User: The target is N(4)-acetylcytidine amidohydrolase.

Target sequence: MQPNDITFFQRFQDDILAGRKTITIRDESESHFKTGDVLRVGRFEDDGYFCTIEVTATSTVTLDTLTEKHAEQENMTLTELKKVIADIYPGQTQFYVIEFKCL

Starting nanobody, numbered sequentially like the target: EVQLVESGGGVVQPGGSLRLSCAASGFTISSNLMYWYRQAAGIERELIASIDSDGTTTYVDSVKGRFTISRDNSENTMYLQMNSLRAEDTGLYYCTATDERVAAIRPLEDLMYWGQGTLVTVSS

Modelled complex:
Amino acid sequence: MQPNDITFFQRFQDDILAGRKTITIRDESESHFKTGDVLRVGRFEDDGYFCTIEVTATSTVTLDTLTEKHAEQENMTLTELKKVIADIYPGQTQFYVIEFKCL
Amino acid sequence: EVQLVESGGGVVQPGGSLRLSCAASGFTISSNLMYWYRQAAGIERELIASIDSDGTTTYVDSVKGRFTISRDNSENTMYLQMNSLRAEDTGLYYCTATDERVAAIRPLEDLMYWGQGTLVTVSS
Repeated sequence: MQPNDITFFQRFQDDILAGRKTITIRDESESHFKTGDVLRVGRFEDDGYFCTIEVTATSTVTLDTLTEKHAEQENMTLTELKKVIADIYPGQTQFYVIEFKCL
Repeated sequence: EVQLVESGGGVVQPGGSLRLSCAASGFTISSNLMYWYRQAAGIERELIASIDSDGTTTYVDSVKGRFTISRDNSENTMYLQMNSLRAEDTGLYYCTATDERVAAIRPLEDLMYWGQGTLVTVSS
């Protein structure tokens, strides 16, 4: 069994499978993925595999360069997205957008 | 200060019932993903049930049909009703919470709030 490459909370499994959730915004520890990578995805809660995704794009952003498109892809307003990112990654200035599709 | 406090644990005979409570302070539970985990001696903590902000629930197979997770946003409290208890249900029961919008970005254990646990012992 191969280990999972990336995890999400179980709450978002159906969104990922349905194509409703197509990005995640990570810190430097998960900055090594590149376009074309094929990743095994697991649930954070039990590490159970639930799908395979293909990375379709990567980019680096700051709070000031987050866009309305990023916010739409995360299903929140841009104001909310900026607040959430600042809460998750206190003191950090660069963030790594991973775009993906469920295979 | 953010706190989750579990209560309702105790000693019960096989086939019995207990209701656990998880009272939150310092935040409101309405927009949170919330979970019950349990830990038996010598075993890793295991997820047993979850409830999201819109009330959708999940259960592991070993507790389906016996346990019911629920929440009361007005009391800022989550519950676990445990029926038909078995010896293998013995353990320390923890509740956890994480903000659903935070969770949508990335899972991190450091972003989850944890209680200290309440002990459930099922013995004859």

Every binding outcome here is judged from the interface of a predicted structure, so neither structures nor outcomes are measured.

What does lysine in place of the binder's Tyr35 do?

Reply: Predicted affinity falls sharply. In CDR1, Tyr35 lies against the target's Glu45 and hydrogen-bonds to it. Lysine might seem a natural partner for glutamate, but this variant has no reliable modelled pose, so the value of the tyrosine's ring and hydroxyl is only an inference.

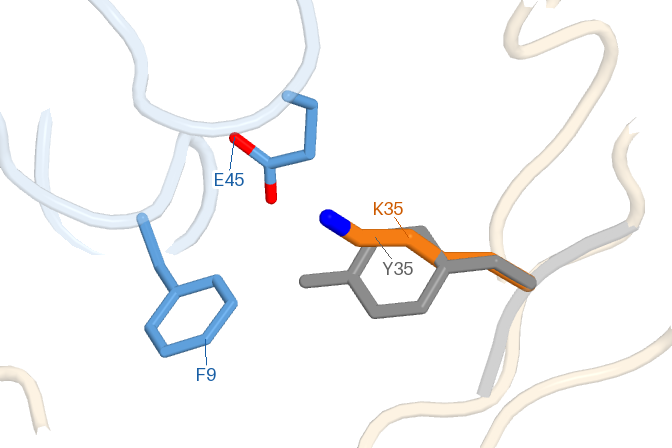
Lysine (orange) in place of Tyr35 (gray), overlaid on the earlier pose, with target Phe9 and Glu45 in blue. Only one of the repeated predictions is pictured each time, with dashes for its possible hydrogen bonds; only those that persist from model to model count as bonds in the text.

User: And threonine in place of Arg106, in CDR3?

Reply: This mutation is predicted to boost binding, and the variant becomes the working design. Arginine forms salt bridges with target Asp27 and Glu30, but sits close to the positively charged Arg26. Threonine hydrogen-bonds to Arg26, keeps contact with Tyr89 and adds Ile88. Relief of charge repulsion may outweigh the lost bridges.

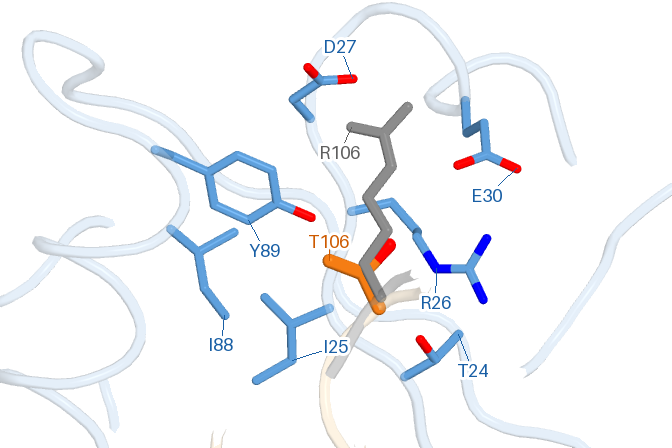
Threonine in place of Arg106, with target Arg26, Asp27, Glu30, Ile88 and Tyr89.

User: What about methionine in place of the new Thr106?

Reply: Predicted affinity falls steeply, so threonine stays. Methionine still rests against target Arg26 and Tyr89, but loses the hydrogen bond to Arg26 and the Ile88 contact. A long nonpolar chain seems a poor substitute for a compact one bearing a hydroxyl.

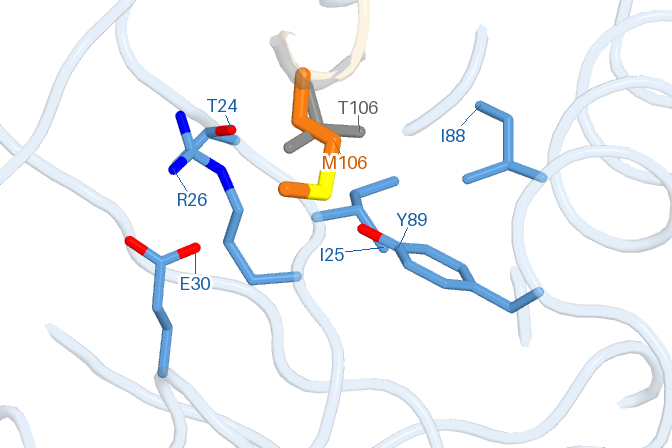
Methionine in place of Thr106, with target Arg26, Ile88 and Tyr89.

User: How does lysine in place of Ser50, in CDR2, fare?

Reply: It is predicted to diminish binding greatly. Serine only grazes target Gln10. A long, positive side chain might crowd this spot or repel the target's nearby Arg11, but without a trustworthy pose the cause stays uncertain.

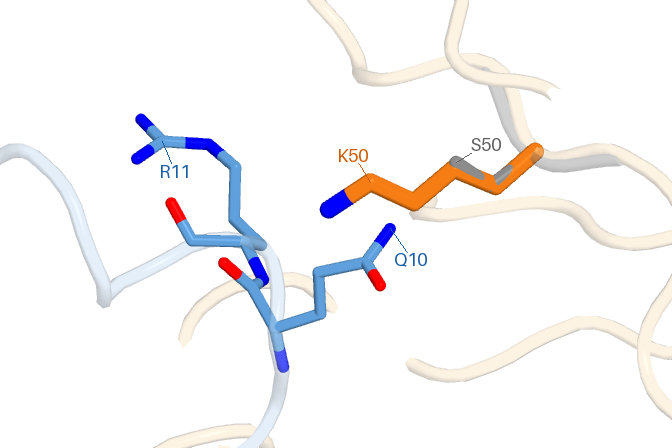
Lysine in place of Ser50, overlaid on the earlier pose, with target Gln10 and Arg11.

User: What happens with glycine in place of the binder's Thr106?

Reply: Predicted affinity falls a long way. Glycine loses the hydrogen bond to target Arg26 and the packing against Ile88 and Tyr89. The binder's Leu108 picks up those last two residues, apparently without compensating. Glycine may also loosen the loop.

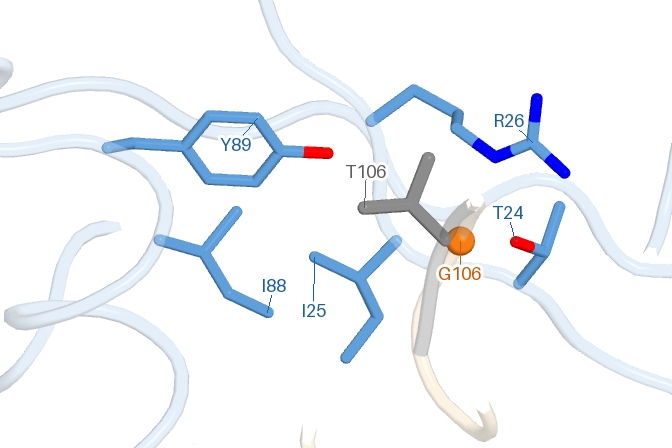
Glycine in place of Thr106, with target Arg26, Ile88 and Tyr89.

User: And arginine in place of Val102, in CDR3?

Reply: Predicted affinity rises, and Arg102 joins the working design. Valine contacts Ile88 on a target helix, while arginine reaches both Val84 and Ile88. Its longer chain probably covers more hydrophobic surface, and its charge may suit the target's neighbouring Asp87.

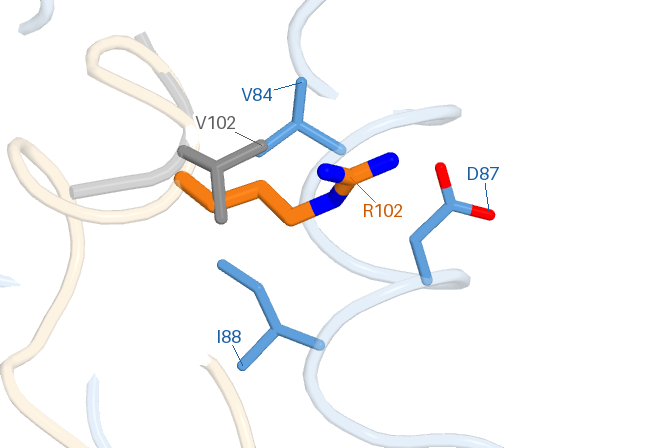
Arginine in place of Val102, with target Val84, Asp87 and Ile88.

User: What about two CDR3 mutations, valine in place of Thr98 and methionine in place of Ala104?

Reply: Together they are predicted to boost binding, and both are carried forward. Valine meets target Phe9 as threonine does. Methionine keeps the Phe12 contact and the backbone hydrogen bond to Lys21, and extends to Glu74 and Asn75. That reach may offset packing lost by the binder's Leu33, Arg102 and Thr106, though neither mutation can be credited alone.

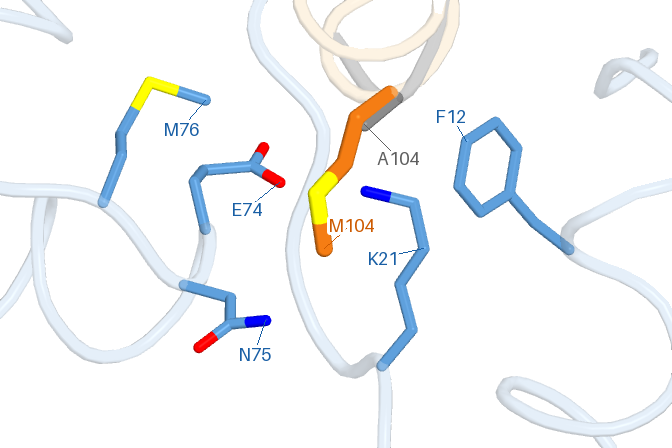
Methionine in place of Ala104, with target Phe12, Lys21, Glu74 and Asn75.

User: How about asparagine in place of Glu109 with tryptophan in place of Leu111, also in CDR3?

Reply: Predicted affinity falls, and neither is kept. Glutamate brushes target Phe44, whereas asparagine finds no lasting partner. Tryptophan contacts target Ile88 just as leucine does, so its bulk reaches nothing new. Elsewhere, binder Pro107 loses target Arg26 while binder Leu33 regains Phe9. Either mutation could be responsible.

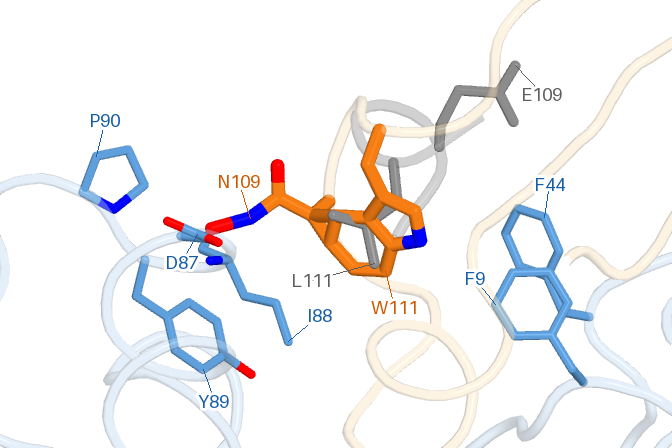
Asparagine in place of Glu109 and tryptophan in place of Leu111, with target Phe44 and Ile88.

User: What does tryptophan in place of the binder's Ala103 do?

Reply: It is predicted to diminish binding severely. Alanine sits against target Phe9 and Phe12. Tryptophan keeps both and adds Arg11, but the salt bridges from binder Arg101 and Arg102 to target Glu80 and Asp87 disappear. The large ring probably pushes CDR3 out of position.

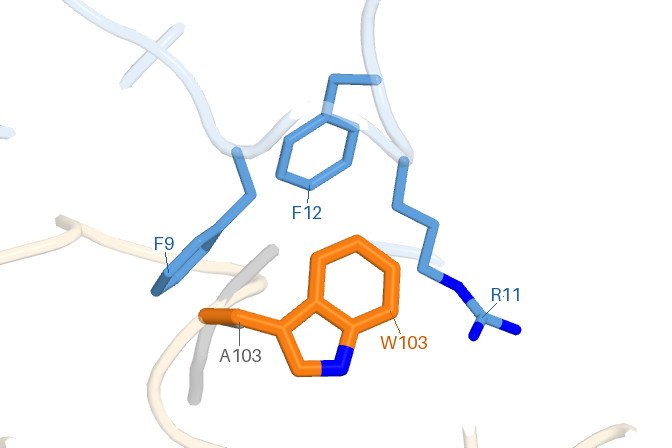
Tryptophan in place of Ala103, with target Phe9, Arg11 and Phe12.

User: And leucine in place of the binder's Met104?

Reply: Predicted affinity is about the same, so methionine stays. Leucine preserves the contacts with target Phe12 and Glu74 and the backbone bond to Lys21, and lies against Lys21 instead of Asn75. Either hydrophobic chain seems to fit.

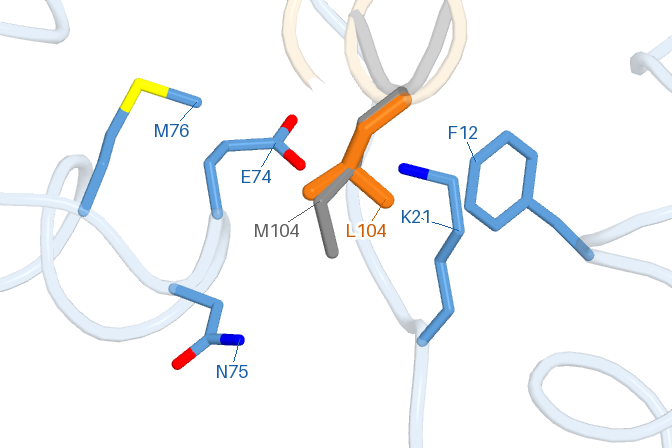
Leucine in place of Met104, with target Phe12, Lys21, Glu74 and Asn75.

User: What comes of alanine in place of Pro107, in CDR3?

Reply: Predicted affinity rises, and the working design takes on Ala107. It retains proline's contacts with target Phe8, Phe9 and Phe44 while giving up Thr7 and Arg26. Binder Ile105, Thr106 and Glu109 gain contacts with target Met76, Ile88 and Phe44 respectively, suggesting that the loop settles better without the rigid ring.

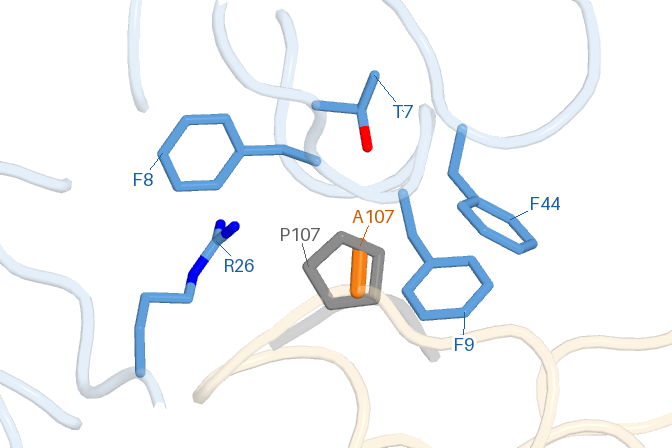
Alanine in place of Pro107, with target Thr7, Phe8, Phe9, Arg26 and Phe44.

User: How does valine in place of the binder's Ile105 fare?

Reply: Predicted binding hardly changes, and isoleucine is retained. Valine loses target Glu74 and Met76, but keeps the backbone hydrogen bonds to Thr24 and Ile25 and the packing against Ile25 and Ile88. This grip on the target's strand may matter more than the extra carbon.

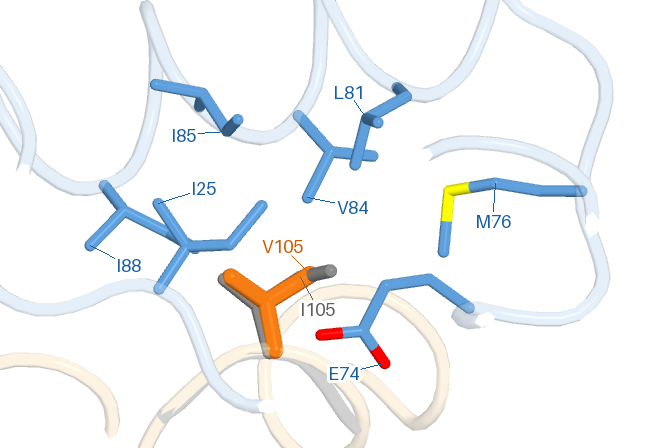
Valine in place of Ile105, with target Ile25, Glu74, Met76 and Ile88.

User: What about leucine in place of the binder's Thr106?

Reply: This variant is predicted to diminish binding. Leucine touches target Arg26 and Ile88, but cannot make the hydrogen bonds that threonine now forms with Arg26 and Tyr89. Binder Ile105 also loses its backbone bond to target Ile25. Packing alone again seems insufficient here.

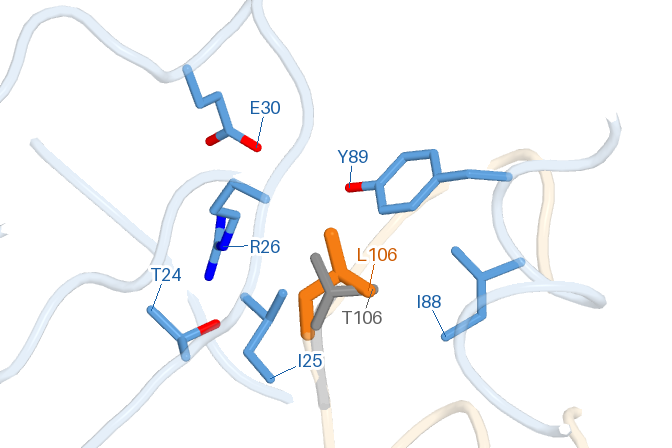
Leucine in place of Thr106, with target Ile25, Arg26, Ile88 and Tyr89.

User: And alanine in place of Arg102 together with histidine in place of Ala107, both in CDR3?

Reply: Predicted affinity falls sharply. Ala102 keeps target Ile88 but loses Val84 and the salt bridge to Asp87. His107 gains hydrogen bonds to target Thr7 and Arg26 and loses Phe8. The cost could come from the missing arginine, the bulkier histidine or both, so new hydrogen bonds are no guarantee of improvement.

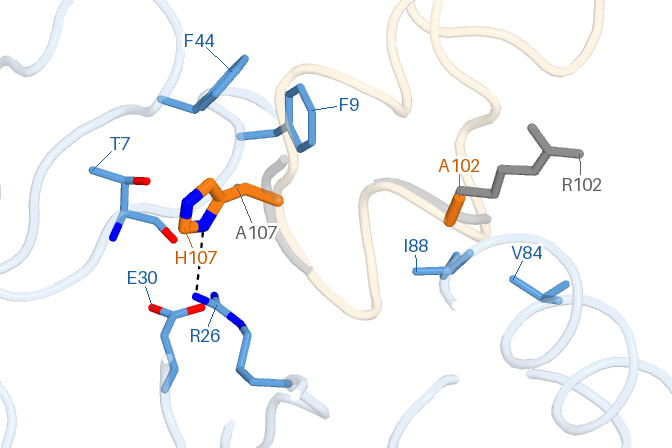
Alanine in place of Arg102 and histidine in place of Ala107, with target Thr7, Arg26, Val84 and Ile88.

User: What does serine in place of the binder's Leu108 do?

Reply: It leaves predicted affinity roughly level, and leucine stays. Leucine leans on target Tyr89, while serine only skims Phe9 and Phe44. Some neighbouring packing is lost too, but binder Tyr37 gains a hydrogen bond to the backbone of target Glu45, which may compensate.

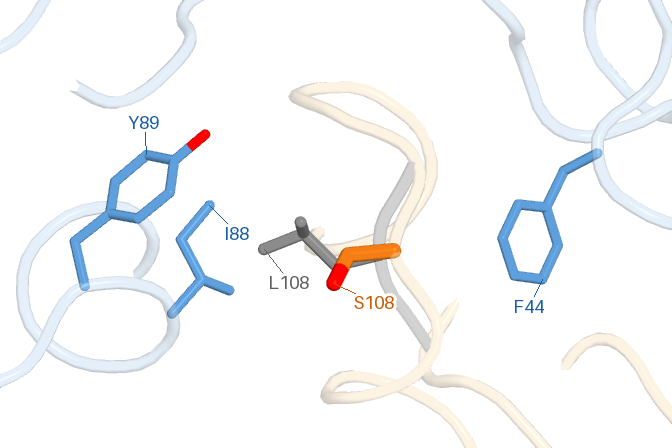
Serine in place of Leu108, with target Phe44, Ile88 and Tyr89.

User: How about tyrosine in place of Arg101 plus histidine in place of Thr106, in CDR3?

Reply: The pair is predicted to diminish binding greatly. Tyrosine touches target Glu80 but loses arginine's salt bridge to it and the Met76 contact. Histidine hydrogen-bonds to target Arg26, Glu30 and Tyr89, yet leaves Ile88, and binder Ile105 loses its backbone bond to Ile25. Lost charge pairing and crowding are both plausible, and this variant cannot separate them.

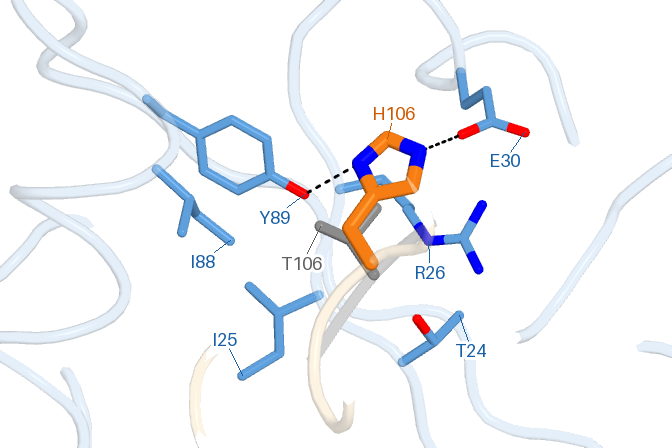
Histidine in place of Thr106, with target Arg26, Glu30, Ile88 and Tyr89.

User: And valine in place of Leu33 in CDR1, with threonine in place of Asp52 in CDR2?

Reply: Predicted affinity falls steeply, so neither is adopted. Both original residues lie against target Arg11. Valine scarcely reaches it, threonine holds no stable contact, and binder Arg101 loses target Met76. Weaker support around Arg11 is a likely cause, though each mutation's share is unknown.

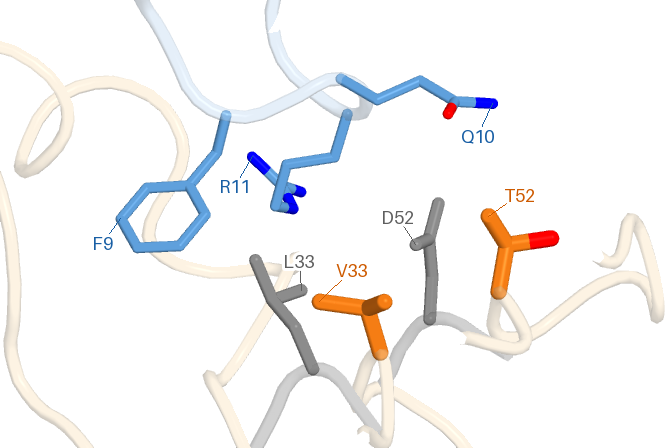
Valine in place of Leu33 and threonine in place of Asp52, with target Phe9, Gln10 and Arg11.

User: Which design comes out best overall?

Reply: The working design with Val98, Arg102, Met104, Thr106 and Ala107, all in CDR3. Its predicted affinity is far above that of the start, and its interface is modelled with confidence.

Final sequence: EVQLVESGGGVVQPGGSLRLSCAASGFTISSNLMYWYRQAAGIERELIASIDSDGTTTYVDSVKGRFTISRDNSENTMYLQMNSLRAEDTGLYYCTAVDERRAMITALEDLMYWGQGTLVTVSS

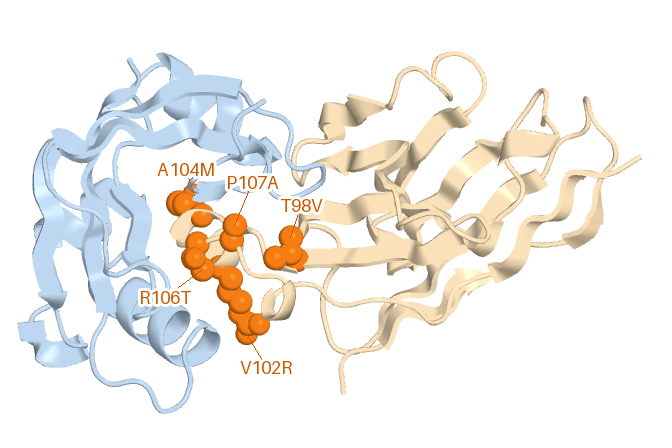
The final complex, with the target pale blue, the binder pale orange and side chains that differ from the start as orange spheres.

User: What does this target want from a binder?

Reply: The predictions favor a CDR3 that covers the target's Phe9, Phe12, Phe44 and Ile88 while its backbone bonds to Lys21, Thr24 and Ile25. On the binder, that means small residues at 103 and 107, methionine or leucine at 104, and isoleucine or valine at 105. At 106, compact, hydrogen-bonding threonine does best of those tried. Arginines at 101 and 102 pair with the target's helical Glu80 and Asp87, while binder position 108 tolerates serine.

Outside CDR3, the predictions favor keeping Tyr35 against target Glu45, and Leu33 and Asp52 around target Arg11. They disfavor lysine at 35 or 50, tryptophan at 103, and glycine or longer side chains at 106. Added contacts appear to be a poor trade when they come with the loss of the helix salt bridges or the backbone pairing with the target's strand.